Student: An arginine on the target's helical face lies within reach of both CDR1 and CDR3 of this nanobody. The target is a STAS domain-containing protein from Betaproteobacteria: MEINQDKWSFSGDYTFNEIPIHIEQLNQTSIDNPIILDFTKLKNIDTSLLSFIFEIKRKANLSNQSVKLSKIPKNLINLASLYGVEKYLK

The starting nanobody, numbered sequentially rather than by an antibody scheme, is: QVQLVESGGGLVQAGGSLRLSCAASGFTFSVWRMEWYRQAPGKEREGVAWILAFGHGTRYADSVKGRFTISRDNAKNTVYLQMNSLKPEDTAVYYCNVVRLDSNMENVRYWGQGTQVTVSA

Computed backbone of the complex, before any changes:
Amino acid sequence: MEINQDKWSFSGDYTFNEIPIHIEQLNQTSIDNPIILDFTKLKNIDTSLLSFIFEIKRKANLSNQSVKLSKIPKNLINLASLYGVEKYLK
Amino acid sequence: QVQLVESGGGLVQAGGSLRLSCAASGFTFSVWRMEWYRQAPGKEREGVAWILAFGHGTRYADSVKGRFTISRDNAKNTVYLQMNSLKPEDTAVYYCNVVRLDSNMENVRYWGQGTQVTVSA
């Protein structure tokens, strides 16, 4: 993902094969201000994107920072609804 | 109601192995991060291992790397800790926990009751 201060841009595929790289990037990233996750350029996704979003929210909560989601694609909403966690994509 | 029930603790000689289990209920198990912590007498509770939602990744405390393995079975709503090459220093009560979001979108931890592991010299 591309991080530009408060805007975290998600482009391309966020599936099982990519998640270790993104988790490592998150582990090395400080969240010192409110952030916006922008999904405008997403391509293929699976449950690994849900897992990753929840890891971002967990880390931001440790620093008392808010996380907003922008341009959430319908297939991500449908995936979250399948697992009963759609309400956490607010 | 979230419930986490650990099992598999006991007495074992140094160099031995144990496998801990944590049965979860009352929430959608697969979508939440699961963790193992431990607390030795007179010490603070410390993280041991954690596993991401769906099993997409694991991490370990330095003191247990290469000896302990965390895993999950999402069909059985169970998280495991395989503990090999046990040392007396591993003696502790072992707890599983889940970190979820509450209705205010804040982190909340739910703990099990713990299972005792005792490693004799």

Tutor: That is target Arg58. Beside it, target Glu55 forms a salt bridge with binder Arg33. All structures and binding effects here are computed, not measured. Each mutant is compared with the parent sequence, the best design so far.

Student: What does Asn107Leu do in CDR3?

Tutor: Predicted affinity decreases. Leucine still rests against target Arg58 and Asn61, but loses asparagine's hydrogen bond to the Arg58 backbone, which probably explains the cost. Asn107 stays.

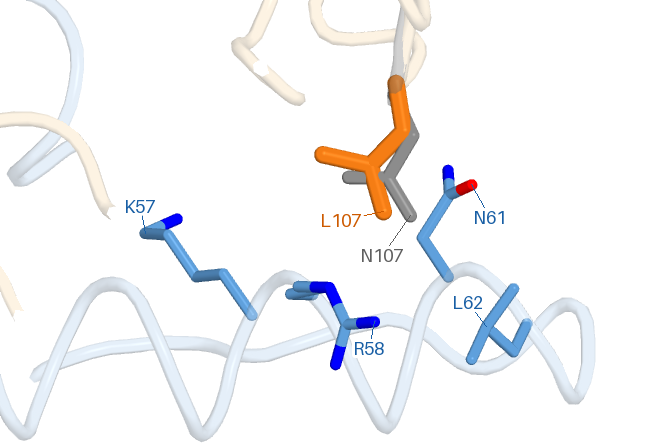
Asn107Leu near target Arg58 and Asn61, with the old side chain gray, the new one orange and target residues blue. The close-ups each come from a single predicted structure, whose polar contacts are dashed; the text follows the consensus of the predictions, so the two can differ.

Student: And next door, Glu106Trp?

Tutor: It is predicted to be harmless, without being helpful. Glutamate only grazes target Asn61, while tryptophan lies against Asn61 and Asn64. Covering these polar residues apparently earns little, so the parent stands.

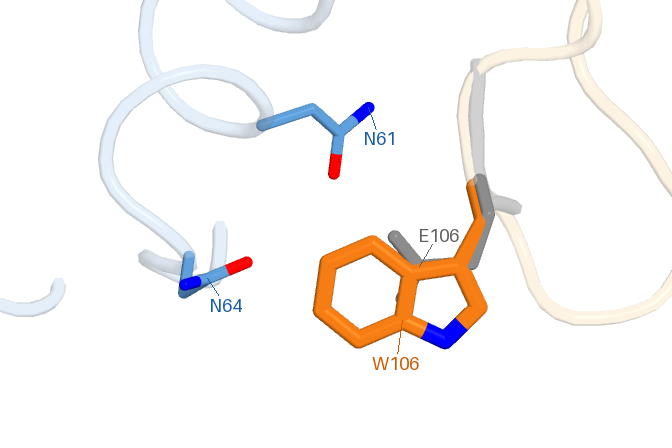
Glu106Trp with target Asn61 and Asn64.

Student: How about Ala53Gln in CDR2?

Tutor: The modelled interface deteriorates sharply. Alanine sits against target Ser51, whereas the mutant has no reliable placement on the target. A polar amide may be hard to bury here. We keep alanine.

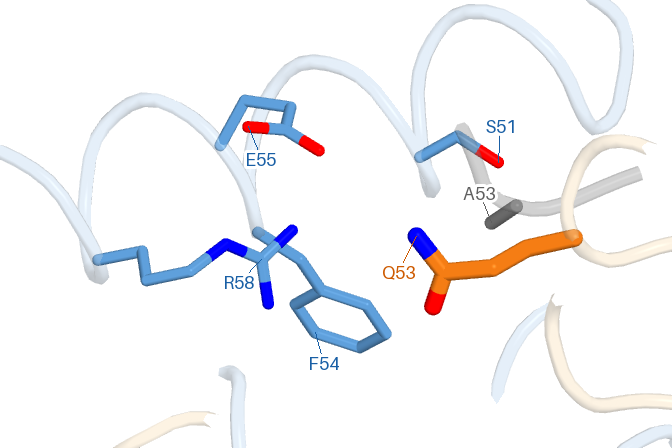
Ala53Gln with target Ser51, Phe54, Glu55 and Arg58.

Student: What about Ser30Ala in CDR1?

Tutor: Predicted affinity holds about level. Serine just brushes target Tyr83 and alanine makes no consistent contact, so there seems little to lose. The parent is unchanged.

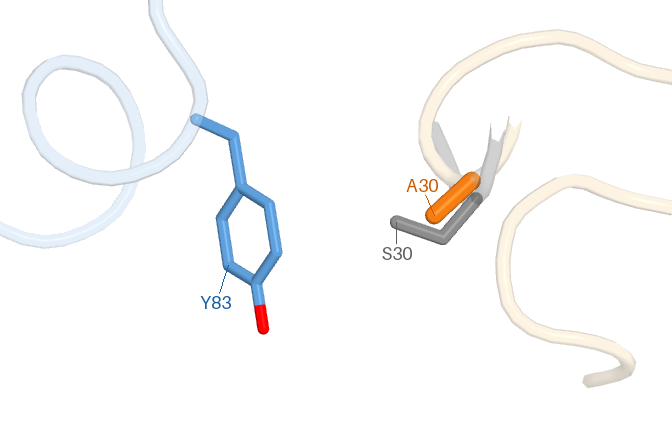
Ser30Ala with target Tyr83.

Student: And Phe54Lys in the binder's CDR2?

Tutor: That is predicted to be very harmful. The ring lies against target Thr47 and Tyr83, and with lysine the complex cannot be modelled with confidence. A flexible, charged chain is probably a poor substitute on this uncharged patch. Phenylalanine remains.

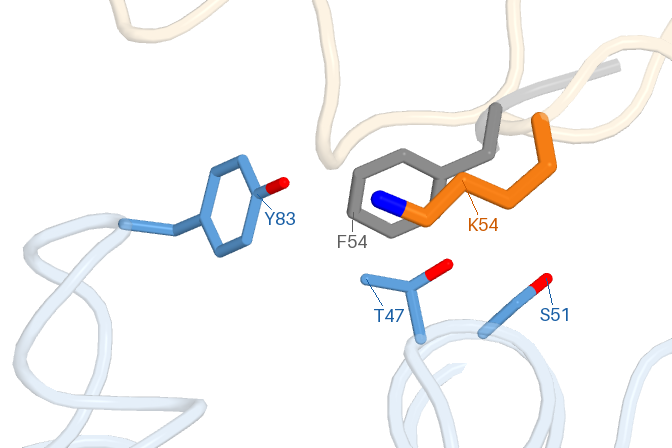
Phe54Lys laid onto the parent's pose, with target Thr47, Ser51 and Tyr83.

Student: Does Thr28Val in CDR1 change anything?

Tutor: The modelled interface is much the same. Both residues only skim target Tyr83, so trading a hydroxyl for a methyl seems immaterial in this pose. Threonine stays.

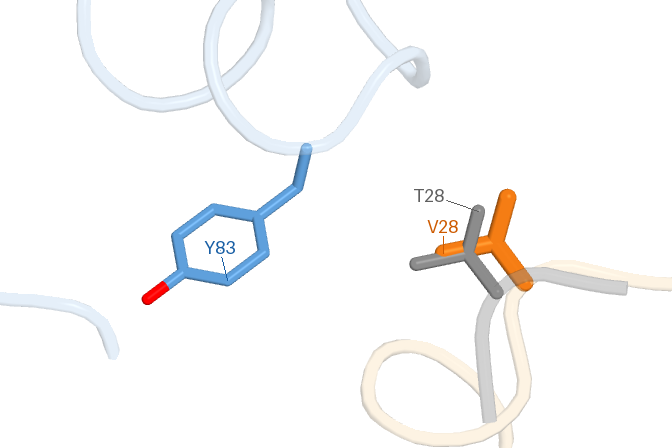
Thr28Val with target Tyr83.

Student: What happens with Leu52Ile in CDR2?

Tutor: Predicted affinity increases greatly. Isoleucine keeps leucine's contacts with target Ile23 and Glu55 and adds Ser51. The two are isomers, so the gain likely comes from shape: branching nearer the backbone seems to fit these helices better. This becomes the parent sequence.

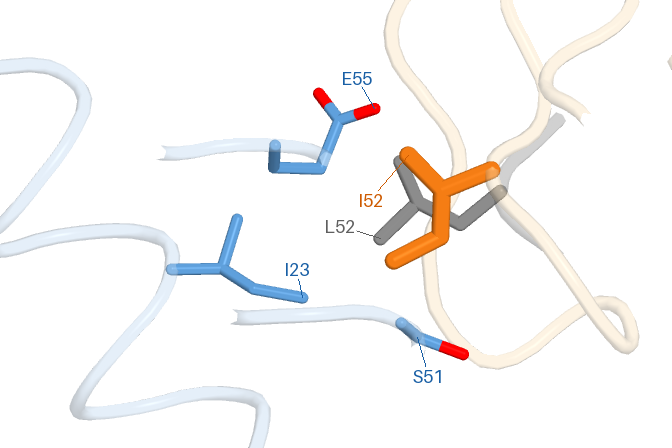
Leu52Ile with target Ile23, Ser51 and Glu55.

Student: What does Asn107Gln do to it?

Tutor: The modelled interface deteriorates severely. In this parent, asparagine hydrogen-bonds to target Asn61 as well as the Arg58 backbone, while the glutamine mutant has no dependable pose. Taken with the leucine result, this suggests that both the amide and its short reach matter. Asn107 is retained.

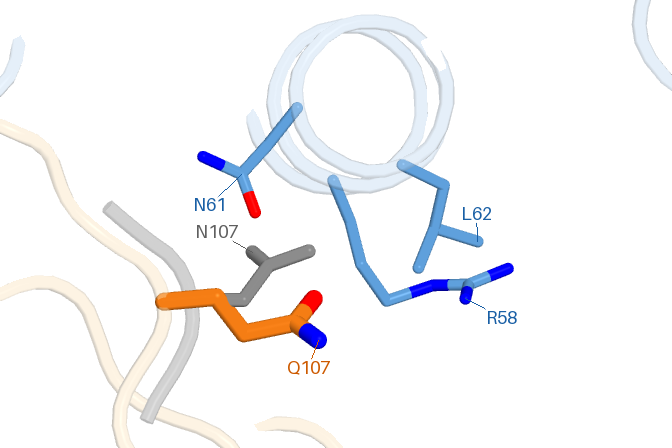
Asn107Gln with target Arg58, Asn61 and Leu62.

Student: And Glu106Lys?

Tutor: The charge reversal is predicted to be neutral. Lysine leans on target Asn61 more than glutamate does, while binder His56 loses touch with target Phe16. Position 106 looks tolerant, and the parent stays.

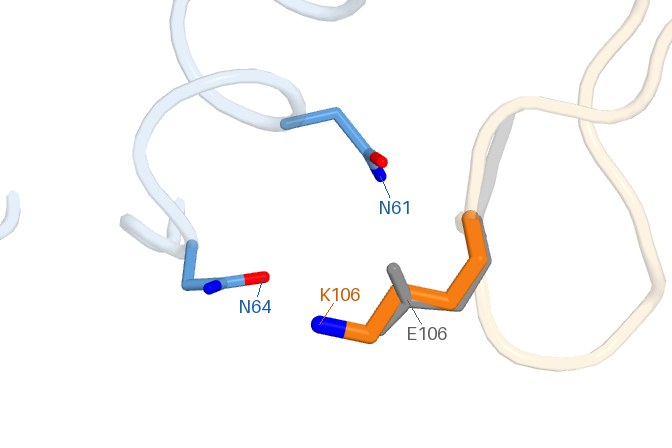
Glu106Lys with target Asn61 and Asn64.

Student: How does Val31Ile fare in CDR1?

Tutor: Predicted affinity decreases steeply. Valine nestles against target Tyr83 and Val85, but isoleucine keeps only Val85. The extra carbon may spoil a close fit, so we keep valine.

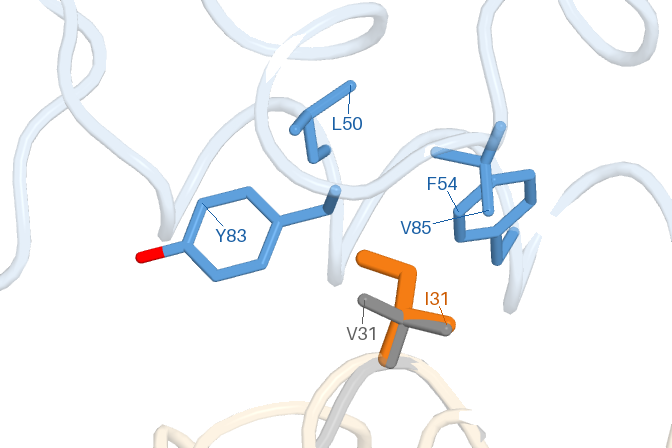
Val31Ile with target Leu50, Phe54, Tyr83 and Val85.

Student: What about Arg100Tyr in CDR3?

Tutor: It is predicted to do a great deal of harm. Arginine merely grazes target Tyr88, and tyrosine finds no lasting contact. So small a change in contacts does not explain the loss. Arginine stays.

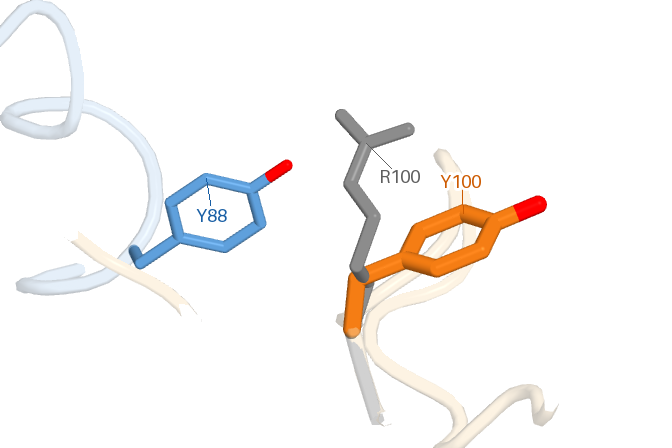
Arg100Tyr with target Tyr88.

Student: And its neighbour, Val99Asp?

Tutor: The modelled interface improves. Valine rests on target Arg58; aspartate makes only glancing contact, though its negative charge may suit the nearby arginine. Elsewhere, binder Trp32 meets target Phe54, and binder Arg100 hydrogen-bonds to target Tyr88. In exchange, binder His56 leaves target Phe16, and hydrogen bonds from the binder Leu101 backbone to target Tyr88 and from binder Asn107 to the target Arg58 backbone disappear. The cause is therefore uncertain, but Asp99 joins the parent sequence.

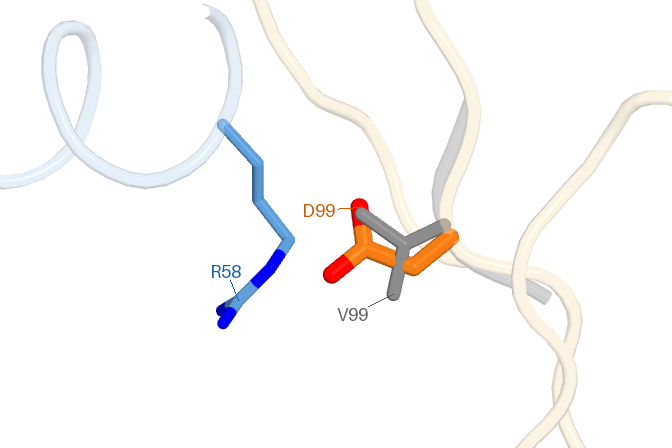
Val99Asp with target Arg58.

Student: What comes of Leu101Trp, also in CDR3?

Tutor: Predicted affinity decreases markedly. Tryptophan keeps leucine's contacts with target Phe54 and Tyr88 and adds Lys57 and Arg58. However, binder Trp32 loses target Phe54, binder Arg100 loses its bond to Tyr88, and binder Asn107 no longer rests on Arg58, although binder Asp99 engages it more. The large ring probably displaces useful neighbours. Leucine remains.

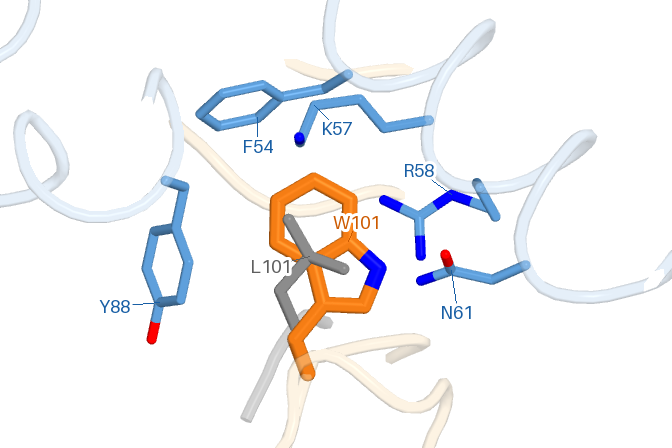
Leu101Trp with target Phe54, Lys57, Arg58, Asn61 and Tyr88.

Student: And Ala53Ile, back in CDR2?

Tutor: This mutation is predicted to be helpful. Alanine touches target Ser51 and hydrogen-bonds to it through the backbone; isoleucine instead reaches target Phe16, Ile19, Ile23 and Ser48. That largely hydrophobic patch plausibly welcomes isoleucine where glutamine is unsuitable. Other contacts shift too: binder Val31 trades target Tyr83 and Val85 for Leu50, binder Thr28 settles against Tyr83 and hydrogen-bonds to its backbone, and binder Ile52 leaves Ser51. Ile53 is carried forward.

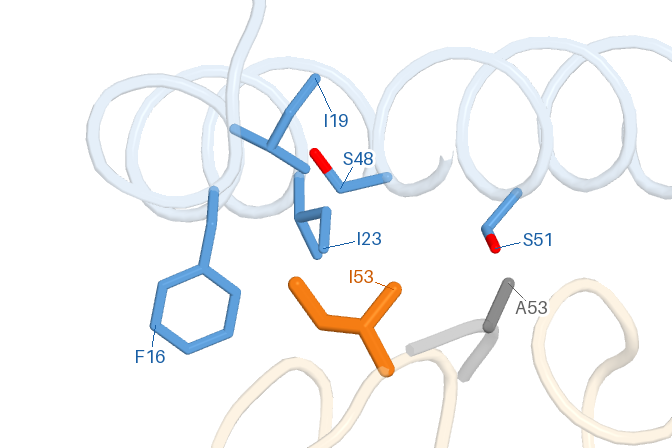
Ala53Ile with the old binder laid onto the new pose, showing target Phe16, Ile19, Ile23, Ser48 and Ser51.

Student: How about Met105Leu in CDR3?

Tutor: Predicted affinity is essentially unchanged. Either side chain lies against target Tyr88 and Lys90, and the backbone hydrogen bond to target Asn61 persists. Both hydrophobic residues seem to serve, and methionine stays.

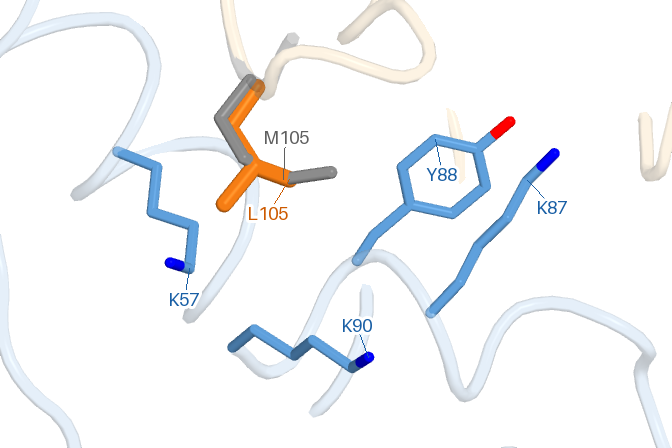
Met105Leu with target Lys57, Lys87, Tyr88 and Lys90.

Student: And Asp99Tyr?

Tutor: The modelled interface deteriorates drastically. In this parent, aspartate forms a salt bridge with target Arg58, and the tyrosine mutant yields no trustworthy pose. Since uncharged valine is workable in earlier parents, bulk probably hurts along with the lost charge. Asp99 is kept.

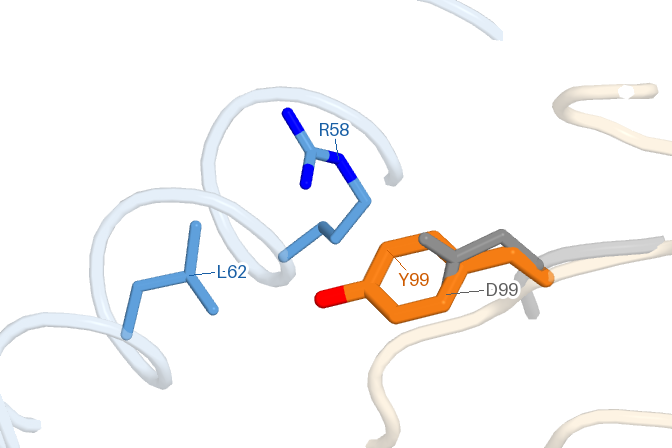
Asp99Tyr laid onto the parent's pose, with target Arg58 and Leu62.

Student: Which design is best overall?

Tutor: The one carrying Leu52Ile + Ala53Ile + Val99Asp. Its modelled interface is confident, and its predicted affinity is far above that of the start. Its sequence is: QVQLVESGGGLVQAGGSLRLSCAASGFTFSVWRMEWYRQAPGKEREGVAWIIIFGHGTRYADSVKGRFTISRDNAKNTVYLQMNSLKPEDTAVYYCNVDRLDSNMENVRYWGQGTQVTVSA

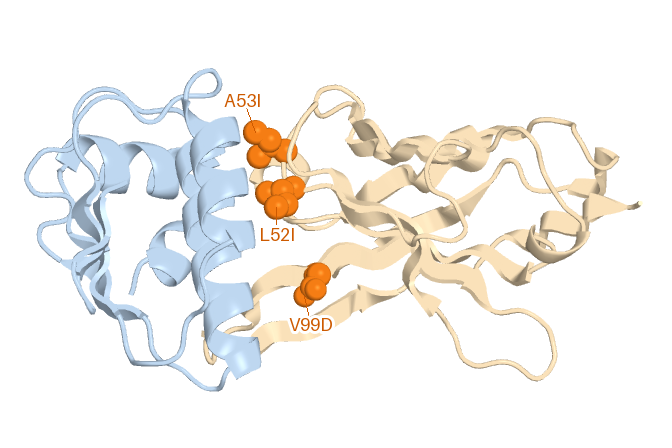
The final complex, with the target pale blue, the binder pale orange and the side chains that differ from the start as orange spheres.

Student: So what does this target want from a binder?

Tutor: The predictions favor isoleucines at binder positions 52 and 53, together covering the patch around target Phe16, Ile19 and Ile23. Beside them, binder Phe54 and His56 also rest on Phe16 in the final model. Around target Leu50, Phe54 and Tyr88, they favor closely fitted hydrophobic residues: binder Val31, Trp32 and Leu101, with methionine or leucine at 105.

The polar surface appears to need well-matched partners: binder Asp99 for target Arg58, and a short amide, Asn107, for the Arg58 backbone and Asn61. Binder Arg100 hydrogen-bonds to target Tyr88, and binder Arg33 pairs with target Glu55, though Arg33 is untested and lies near the like charge of Arg58.

Binder positions 28, 30 and 106 tolerate the mutations tried, although Thr28 gains its hydrogen bond only afterwards. The predictions argue against glutamine at 53, lysine at 54, leucine or glutamine at 107, tyrosine at 99 or 100, and extra bulk at 31 or 101.